# A helical minibinder for V-type ATP synthase subunit F

The binder covers a largely hydrophobic surface of V-type ATP synthase subunit F. Strands rich in isoleucine and valine form its floor, a helix presents phenylalanine and leucine on one side, and a more polar stretch of helix and loop lines another edge.

Target sequence: MYKVGVVGDKDSIMGFLALGIDIFPAYDSDEIKKSIHKLVEDEYAIIYITEQASLLAKESIAKYKDYQLPAIIVIPGIGGSMGLGMNEVRESSKRAIGADILFKE

Starting binder sequence: SDEERREELAQELLDVIDDLLGEVSSAAAKEVLVNAKEAAKNFAKKYKNMDVDKFEEIVKLIKASIKAVALYYDALN

Backbone model:
Amino acid sequence: MYKVGVVGDKDSIMGFLALGIDIFPAYDSDEIKKSIHKLVEDEYAIIYITEQASLLAKESIAKYKDYQLPAIIVIPGIGGSMGLGMNEVRESSKRAIGADILFKE
Amino acid sequence: SDEERREELAQELLDVIDDLLGEVSSAAAKEVLVNAKEAAKNFAKKYKNMDVDKFEEIVKLIKASIKAVALYYDALN
Repeated sequence: MYKVGVVGDKDSIMGFLALGIDIFPAYDSDEIKKSIHKLVEDEYAIIYITEQASLLAKESIAKYKDYQLPAIIVIPGIGGSMGLGMNEVRESSKRAIGADILFKE
Repeated sequence: SDEERREELAQELLDVIDDLLGEVSSAAAKEVLVNAKEAAKNFAKKYKNMDVDKFEEIVKLIKASIKAVALYYDALN
């Protein structure tokens, strides 16, 4: 049975518990990278990750981008993105978000 | 063939995401769905050698979780 997890600051991810998604609070680069590696080791099918956390672990995310598991999906945190939420308010949500990692055409 | 089935499953996921994009109103929910859509565009490539029954399980799981997550963000609005 495949599992779903979420990584990020506690306040941003705690509500995912109500959705039946395993939560993994992590704040600094080391904690976030360790959480991602652990979830990959445990064969999680999907990892949701807050945008802030993803920026602190870009290397780990890039490493696993070509792996069979997991699918990594970036989510907004509390207070929105570090500029991406403002960009989406003004423009289409498909533009300007770190396209090299998240958006490919 | 298995490759055709994987492509069909990936397209079904993309269609679900597109339907949800038309249903949600919040920018946060739309952001999650856009990110999920981008990931899903690469699934045929990412899972090209995966057993097709396992891929189907993963797609079903993503469909369920992305719907729940997107509606969760939409409700926060």

The 77-residue binder meets this surface with its second and third helices. Each trial alters the current lead, meaning the best design so far, and is compared with it. All structures and effects on binding come from computation, not experiment.

## 1. p.Tyr73Arg

Introduced into the binder, p.Tyr73Arg gives a predicted affinity that is severely compromised. Tyr73, in helix 3, rests against the target's Phe16, Ile75 and Pro76 and hydrogen-bonds to the Pro76 backbone. With arginine, no reliable bound arrangement emerges, plausibly because a charge is costly to bury among these nonpolar groups. The starting design remains the current lead.

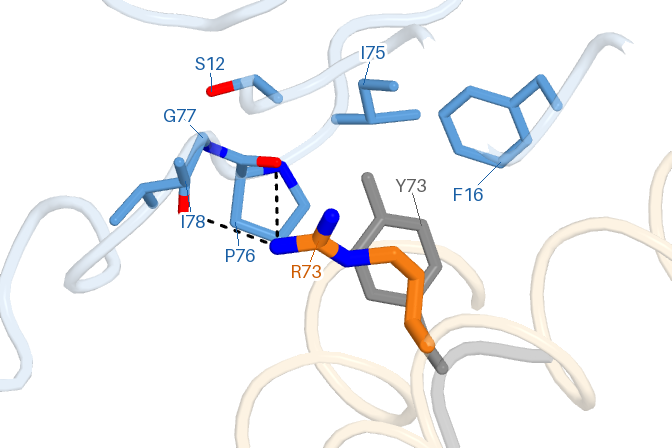
The p.Tyr73Arg site, with the old side chain in gray, the new one in orange, and target residues including Phe16, Ile75 and Pro76 in blue. Here and below, any dashes link polar atoms that lie close in one sampled model; some don't hold up in repeat predictions, and the text doesn't count them.

## 2. p.Ala68Ile

As far as modelled binding goes, p.Ala68Ile is highly detrimental. Ala68 in helix 3 only grazes the target's Leu19, yet the isoleucine variant cannot be placed on the target with confidence. A light contact need not imply spare room, and a bulky, β-branched side chain may not fit here.

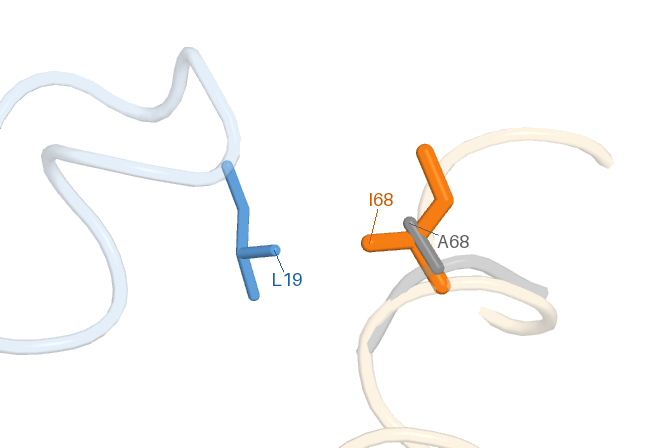
The p.Ala68Ile substitution beside target Leu19.

## 3. p.Tyr73Ala

With p.Tyr73Ala, predicted binding deteriorates sharply relative to the current lead. Alanine keeps only a faint contact with target Pro76, giving up Phe16, Ile75 and the hydrogen bond. The binder shifts, and its Ile58 and Tyr72 leave target Tyr2 and Leu19, respectively. A methyl group seems too small to anchor this end of helix 3.

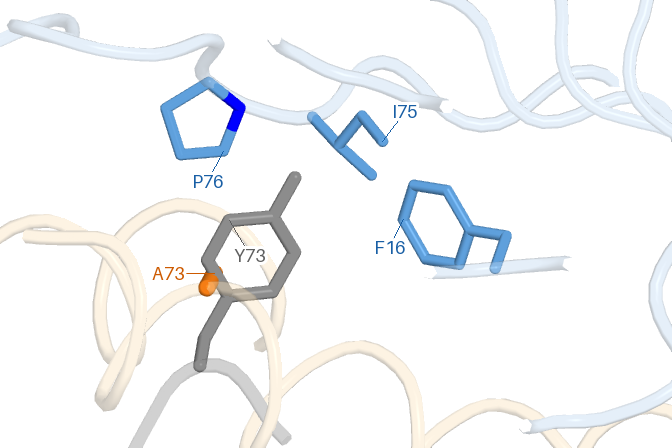
The p.Tyr73Ala substitution with target Phe16, Ile75 and Pro76.

## 4. p.Ile62Leu

Placed in helix 3, p.Ile62Leu gives an improved predicted affinity. Both isomers lie against the target's Ile46, but contacts change elsewhere: binder Ala28 reaches target Pro76, binder Lys46 trades target Pro70 for Lys65 and Asp66, and binder Phe43 leaves target Ala71. Leucine branches farther from the backbone, which may let the helices settle more comfortably. This variant becomes the current lead.

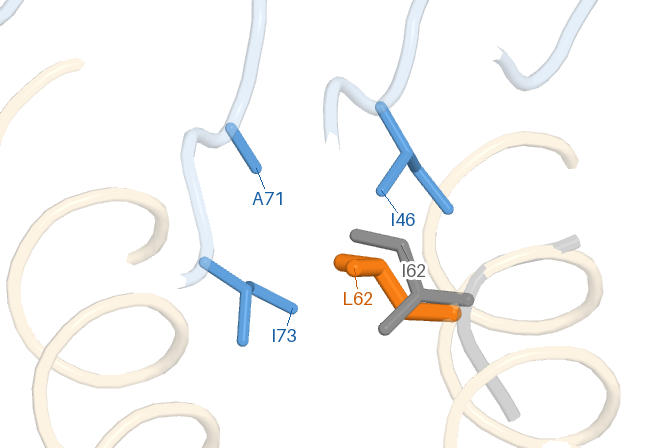
The p.Ile62Leu substitution with target Ile46, Ala71 and Ile73.

## 5. p.Ser65Leu

For binding the target, p.Ser65Leu is predicted to be strongly detrimental. Ser65 in helix 3 sits against target Tyr48 and hydrogen-bonds to it, whereas the leucine variant yields no dependable complex. Leucine both removes the hydroxyl and adds bulk, and either could be responsible.

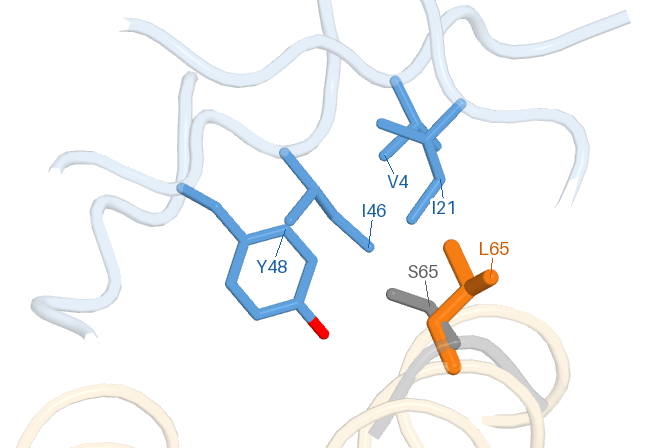
The p.Ser65Leu substitution with target Val4, Ile21, Ile46 and Tyr48.

## 6. p.Val69Phe

Relative to the current lead, computed binding deteriorates greatly with p.Val69Phe. Val69 in helix 3 nestles against the target's Phe16 and Tyr48. Phenylalanine keeps both and reaches Val6, Ile21 and Ile75, while binder Ile66 loses target Ile73. Touching more residues does not guarantee a better fit, and the ring may wedge the surfaces apart.

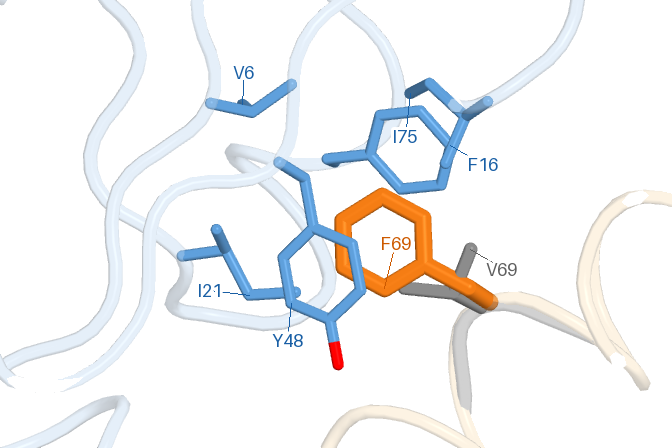
The p.Val69Phe substitution near target Phe16, Ile21 and Tyr48, with the old binder overlaid on the new pose.

## 7. p.Tyr47Gln/p.Val69Trp

Introduced together, p.Tyr47Gln/p.Val69Trp leave the predicted affinity badly compromised. In helix 2, Tyr47 hydrogen-bonds to the backbone of target Tyr67, Gln68 and Leu69, while glutamine holds only Gln68. Trp69 exchanges target Tyr48 for Ile75, and the binder shifts, drawing its Val32 and Ala36 off target Ile75 and Ile73. Crowding by tryptophan would agree with trial 6, but the two effects cannot be separated.

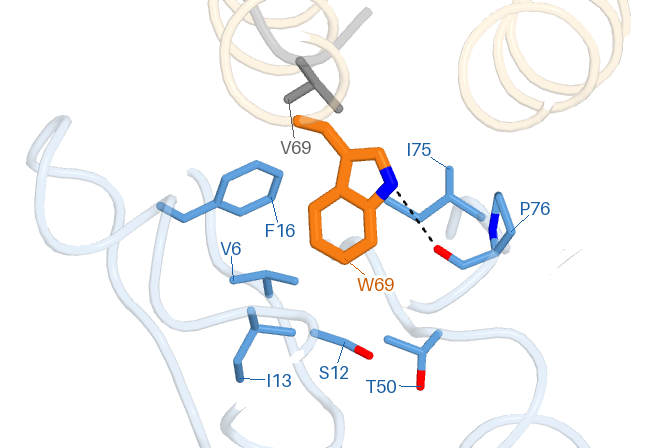
The p.Val69Trp substitution among target residues including Phe16, Ile75 and Pro76.

## 8. p.Tyr47Glu

In terms of expected binding, p.Tyr47Glu is beneficial. Glutamate gives up tyrosine's bonds to the target backbone and instead hydrogen-bonds to the Gln68 side chain while still lying against it. This polar edge may accommodate a smaller residue more easily than an aromatic ring. Glu47 joins Leu62 in the current lead.

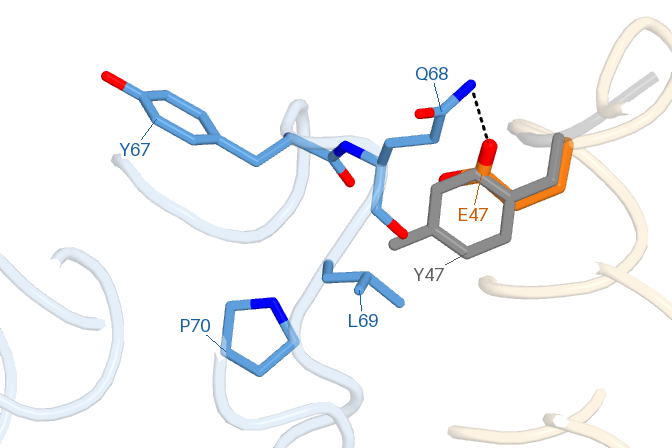
The p.Tyr47Glu substitution beside target Tyr67, Gln68, Leu69 and Pro70.

## 9. p.Ala36Leu

With p.Ala36Leu, modelled binding falls far below that of the current lead. Ala36 in helix 2 sits directly against target Ile73, and leucine leaves the binder without a credible docked position. The helix probably approaches the strand too closely to admit the longer side chain.

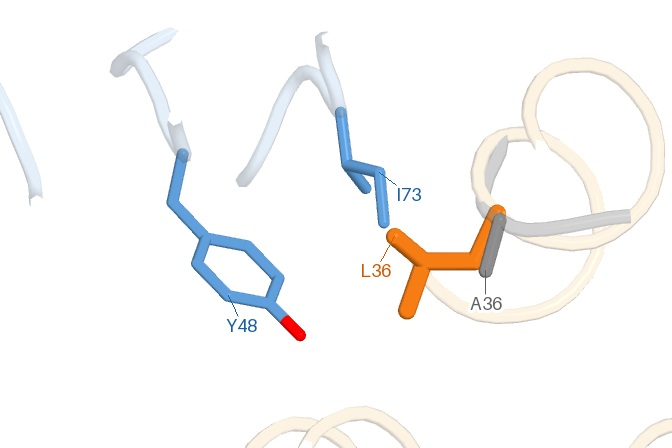
The p.Ala36Leu variant laid onto the earlier design's pose, with target Tyr48 and Ile73.

## 10. p.Phe43Tyr

Introduced into helix 2, p.Phe43Tyr gives a predicted affinity that is essentially conserved. Phenylalanine brushes target Gln68 and Leu69, and the added hydroxyl bonds to the Gln68 backbone. That bond may only repay the cost of stripping water from both partners. The current lead keeps Phe43.

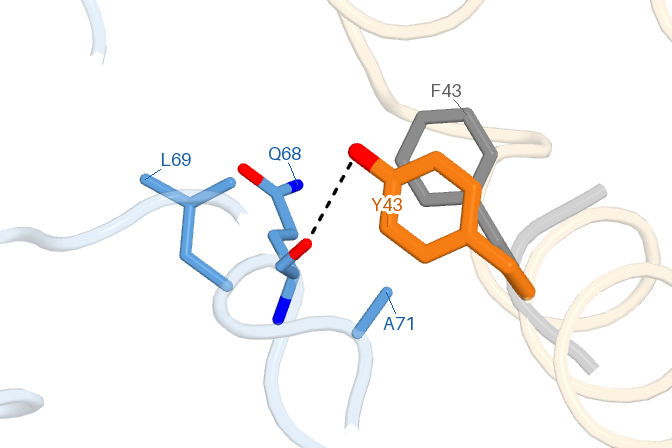
The p.Phe43Tyr substitution with target Gln68, Leu69 and Ala71.

## 11. p.Val69Ile

As far as predicted binding goes, p.Val69Ile is detrimental. Isoleucine retains target Phe16 and Tyr48 and adds Ile21. Elsewhere, binder Ala39 gains target Ile73, while binder Lys46 stops leaning on target Gln68. Even one extra carbon appears to overfill this site, though at less cost than an aromatic ring.

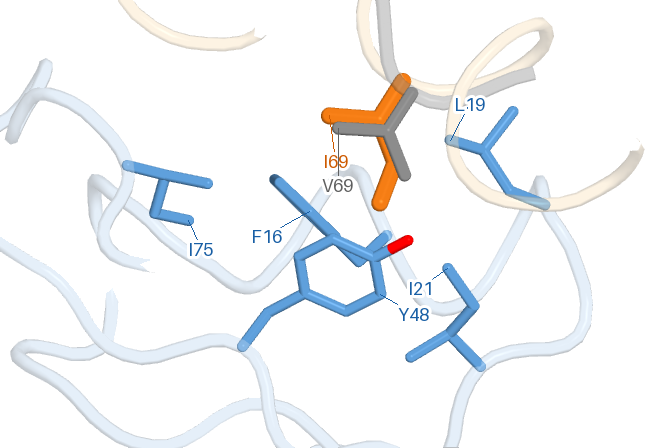
The p.Val69Ile substitution among target residues including Phe16, Ile21 and Tyr48.

## 12. p.Phe43Asp/p.Leu62Gln

For p.Phe43Asp/p.Leu62Gln, computed binding deteriorates relative to the current lead. Asp43 scarcely reaches target Gln68. Gln62 stays on target Ile46 and bonds to the Ala45 backbone, but binder Leu61 and Ser65 lose their packing with target Ile46 and Tyr48. An amide may suit this hydrophobic floor poorly, although the aspartate could also contribute.

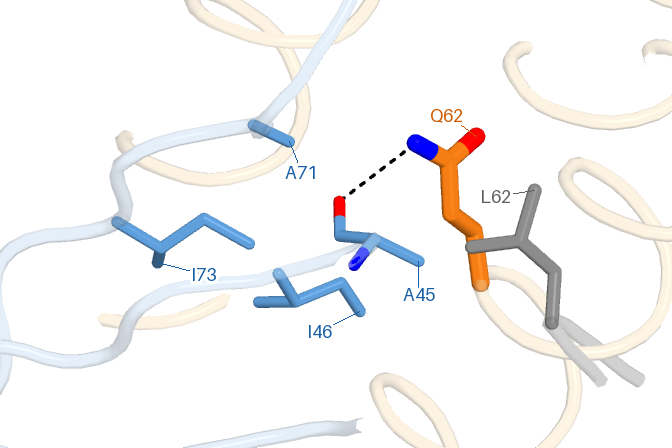
The p.Leu62Gln substitution with target Ala45, Ile46, Ala71 and Ile73.

## 13. p.Ala39Ile/p.Ile58Tyr

A binder carrying p.Ala39Ile/p.Ile58Tyr has a roughly conserved predicted affinity. Position 39 in helix 2 only skims the target strand around Ile72 and Ile73, before and after. Tyr58 in helix 3 keeps target Tyr2 and Leu69 and adds bonds to the backbone of Ala45, Gln68 and Ala71. However, the binder shifts and loosens its hold on target Tyr48, perhaps cancelling those gains. Neither substitution is carried forward.

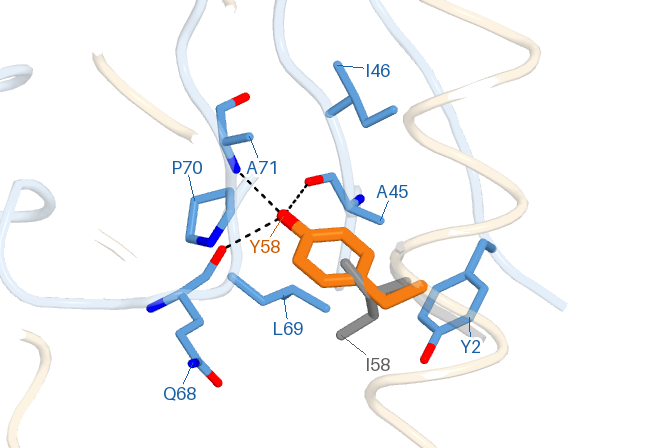
The p.Ile58Tyr substitution near target Tyr2, Ala45, Gln68 and Ala71, with the old binder overlaid on the new pose.

## 14. p.Asn35Ile/p.Tyr73Ile

For modelled binding, p.Asn35Ile/p.Tyr73Ile is very detrimental. Asn35 in helix 2 hydrogen-bonds to the backbone of target Val74, whereas isoleucine can only rest against Ile73 and Val74. At binder position 73, isoleucine keeps target Ile75 and Pro76 but loses Phe16 and the bond to the Pro76 backbone. Both substitutions remove a polar anchor, so neither can be blamed alone.

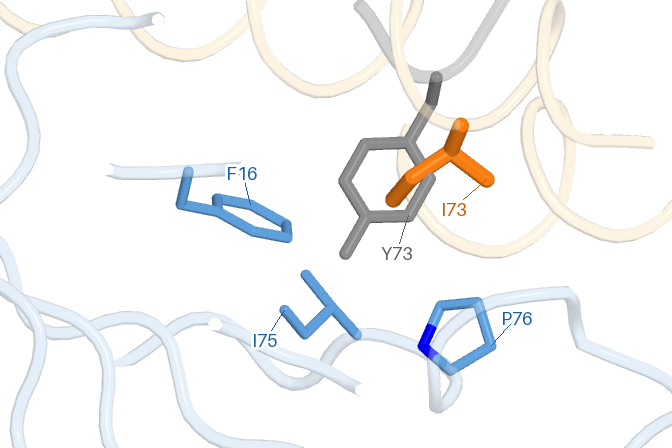
The p.Tyr73Ile substitution with target Phe16, Ile75 and Pro76.

## 15. p.Ile58Leu

With p.Ile58Leu, predicted binding persists at about the level of the current lead. Leucine covers target Tyr2 and Leu69 as isoleucine does, suggesting that this site tolerates either shape. Binder Lys54 gains a hydrogen bond to target Gln68, while some contact with target Tyr48 is lost. Ile58 stays.

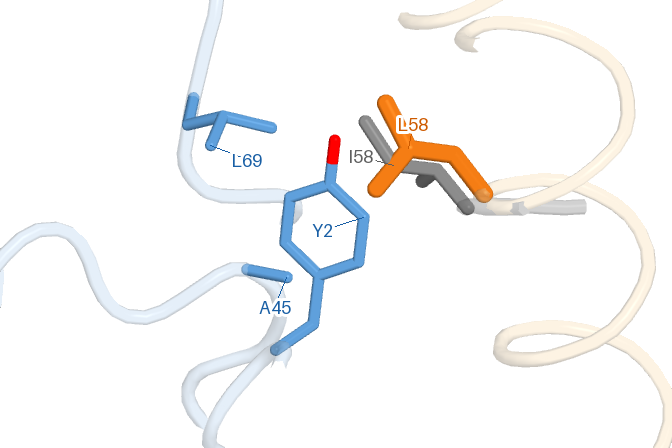
The p.Ile58Leu substitution with target Tyr2, Ala45 and Leu69.

## 16. p.Asn35Val/p.Ile58Trp

Introduced as a pair, p.Asn35Val/p.Ile58Trp give a severely compromised computed affinity. Val35 touches target Ile73 but cannot hydrogen-bond to Val74, and Trp58 keeps target Tyr2 but loses Leu69. Binder Lys46 also loses its packing against target Tyr67 and Gln68. The parallel with trial 14 suggests that Asn35 matters, although neither trial isolates it.

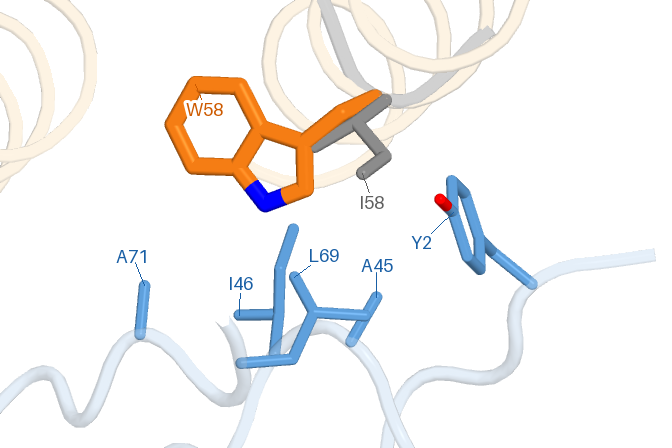
The p.Ile58Trp substitution near target Tyr2, Ile46 and Leu69, with the old binder overlaid on the new pose.

## 17. p.Ile66Thr

As far as expected binding goes, p.Ile66Thr is neutral. Ile66 in helix 3 leans on target Ile73, and its backbone hydrogen-bonds to target Tyr48. Threonine keeps only a glancing contact with Tyr48. Binder Ala39 now meets target Ile73 and may compensate, but the contacts do not fully explain the tolerance. The current lead is unchanged.

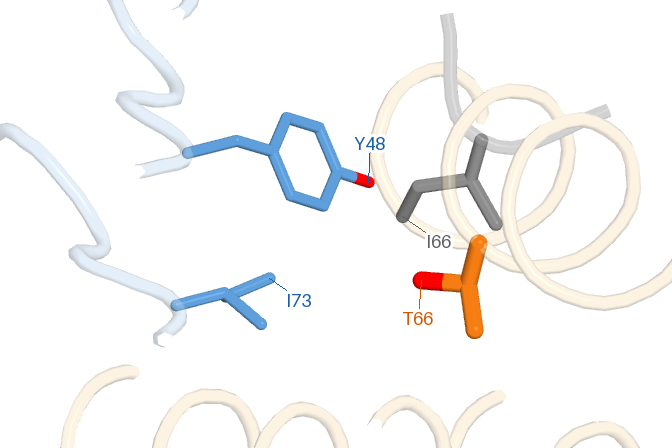
The p.Ile66Thr substitution with target Tyr48 and Ile73.

## 18. p.Glu38Lys/p.Glu47Ala

With p.Glu38Lys/p.Glu47Ala, predicted binding improves relative to the current lead. Position 38 in helix 2 makes no lasting target contact in either form, and Ala47 surrenders the hydrogen bond to target Gln68. The gains appear nearby: binder Lys46 leaves target Lys65 and Tyr67 and forms a salt bridge with Asp66, while binder Ala39 and Phe43 settle onto target Ile73 and Leu69. A more positive, less bulky helix 2 may favor this arrangement, but the credit cannot be divided. Both substitutions enter the current lead.

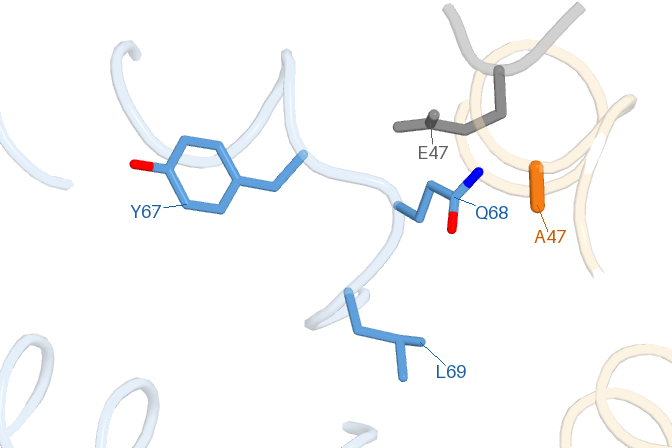
The p.Glu47Ala substitution beside target Tyr67, Gln68 and Leu69.

## 19. p.Tyr73Met

Introduced into the binder, p.Tyr73Met leaves the modelled affinity about the same. Methionine retains only the packing against target Pro76, so the contacts alone do not explain the result. Its long, uncharged side chain may shield this patch in a way that alanine and arginine cannot. Tyr73 is retained.

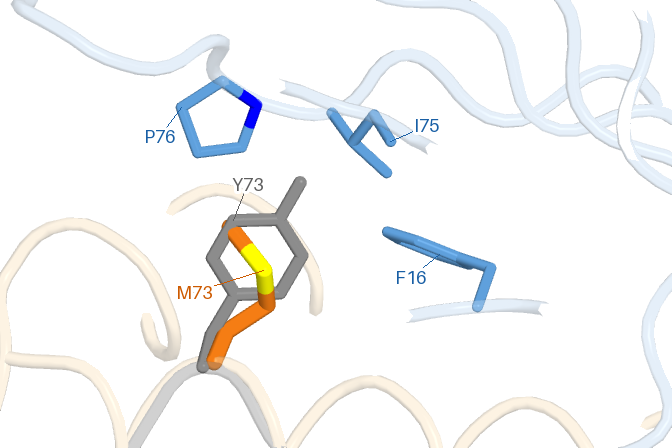
The p.Tyr73Met substitution with target Phe16, Ile75 and Pro76.

## What this target wants from a binder

The best design overall comes from trial 18 and differs from the start by p.Glu38Lys/p.Tyr47Ala/p.Ile62Leu. It is predicted to bind far better than the starting design, with a confidently modelled interface.

Final binder sequence: SDEERREELAQELLDVIDDLLGEVSSAAAKEVLVNAKKAAKNFAKKAKNMDVDKFEEIVKLLKASIKAVALYYDALN

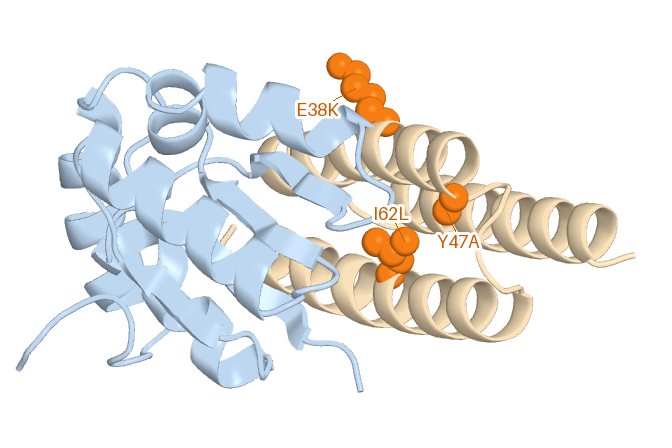
The final complex, with the target in pale blue, the binder in pale orange, and side chains that differ from the start as orange spheres.

Along helix 3, the predictions favor closely fitted hydrophobic side chains: leucine at 62 on target Ile46, valine at 69 against target Phe16 and Tyr48, and a long, uncharged residue at 73, tyrosine or methionine, over target Pro76. Position 58 accepts isoleucine or leucine beside target Tyr2, and 66 tolerates threonine. Binder Leu61 and Tyr72 extend the packing, as Val32 does in helix 2, but these are untested.

Where the surfaces meet closely, the predictions favor small binder residues: alanine at 36 and 68, and serine at 65 to bond with target Tyr48. They also support keeping binder Asn35 for the target's Val74 backbone, though only through paired substitutions. Toward the polar edge, they prefer glutamate to tyrosine at binder position 47 and, better still, alanine there together with Lys38, a combination in which binder Lys46 pairs with target Asp66.

The changes to avoid in the binder are added bulk at 36, 65, 68 or 69, arginine or alanine at 73, and possibly a polar residue at 62. In these models, an extra contact or hydrogen bond is worth little unless the rest of the interface stays well seated.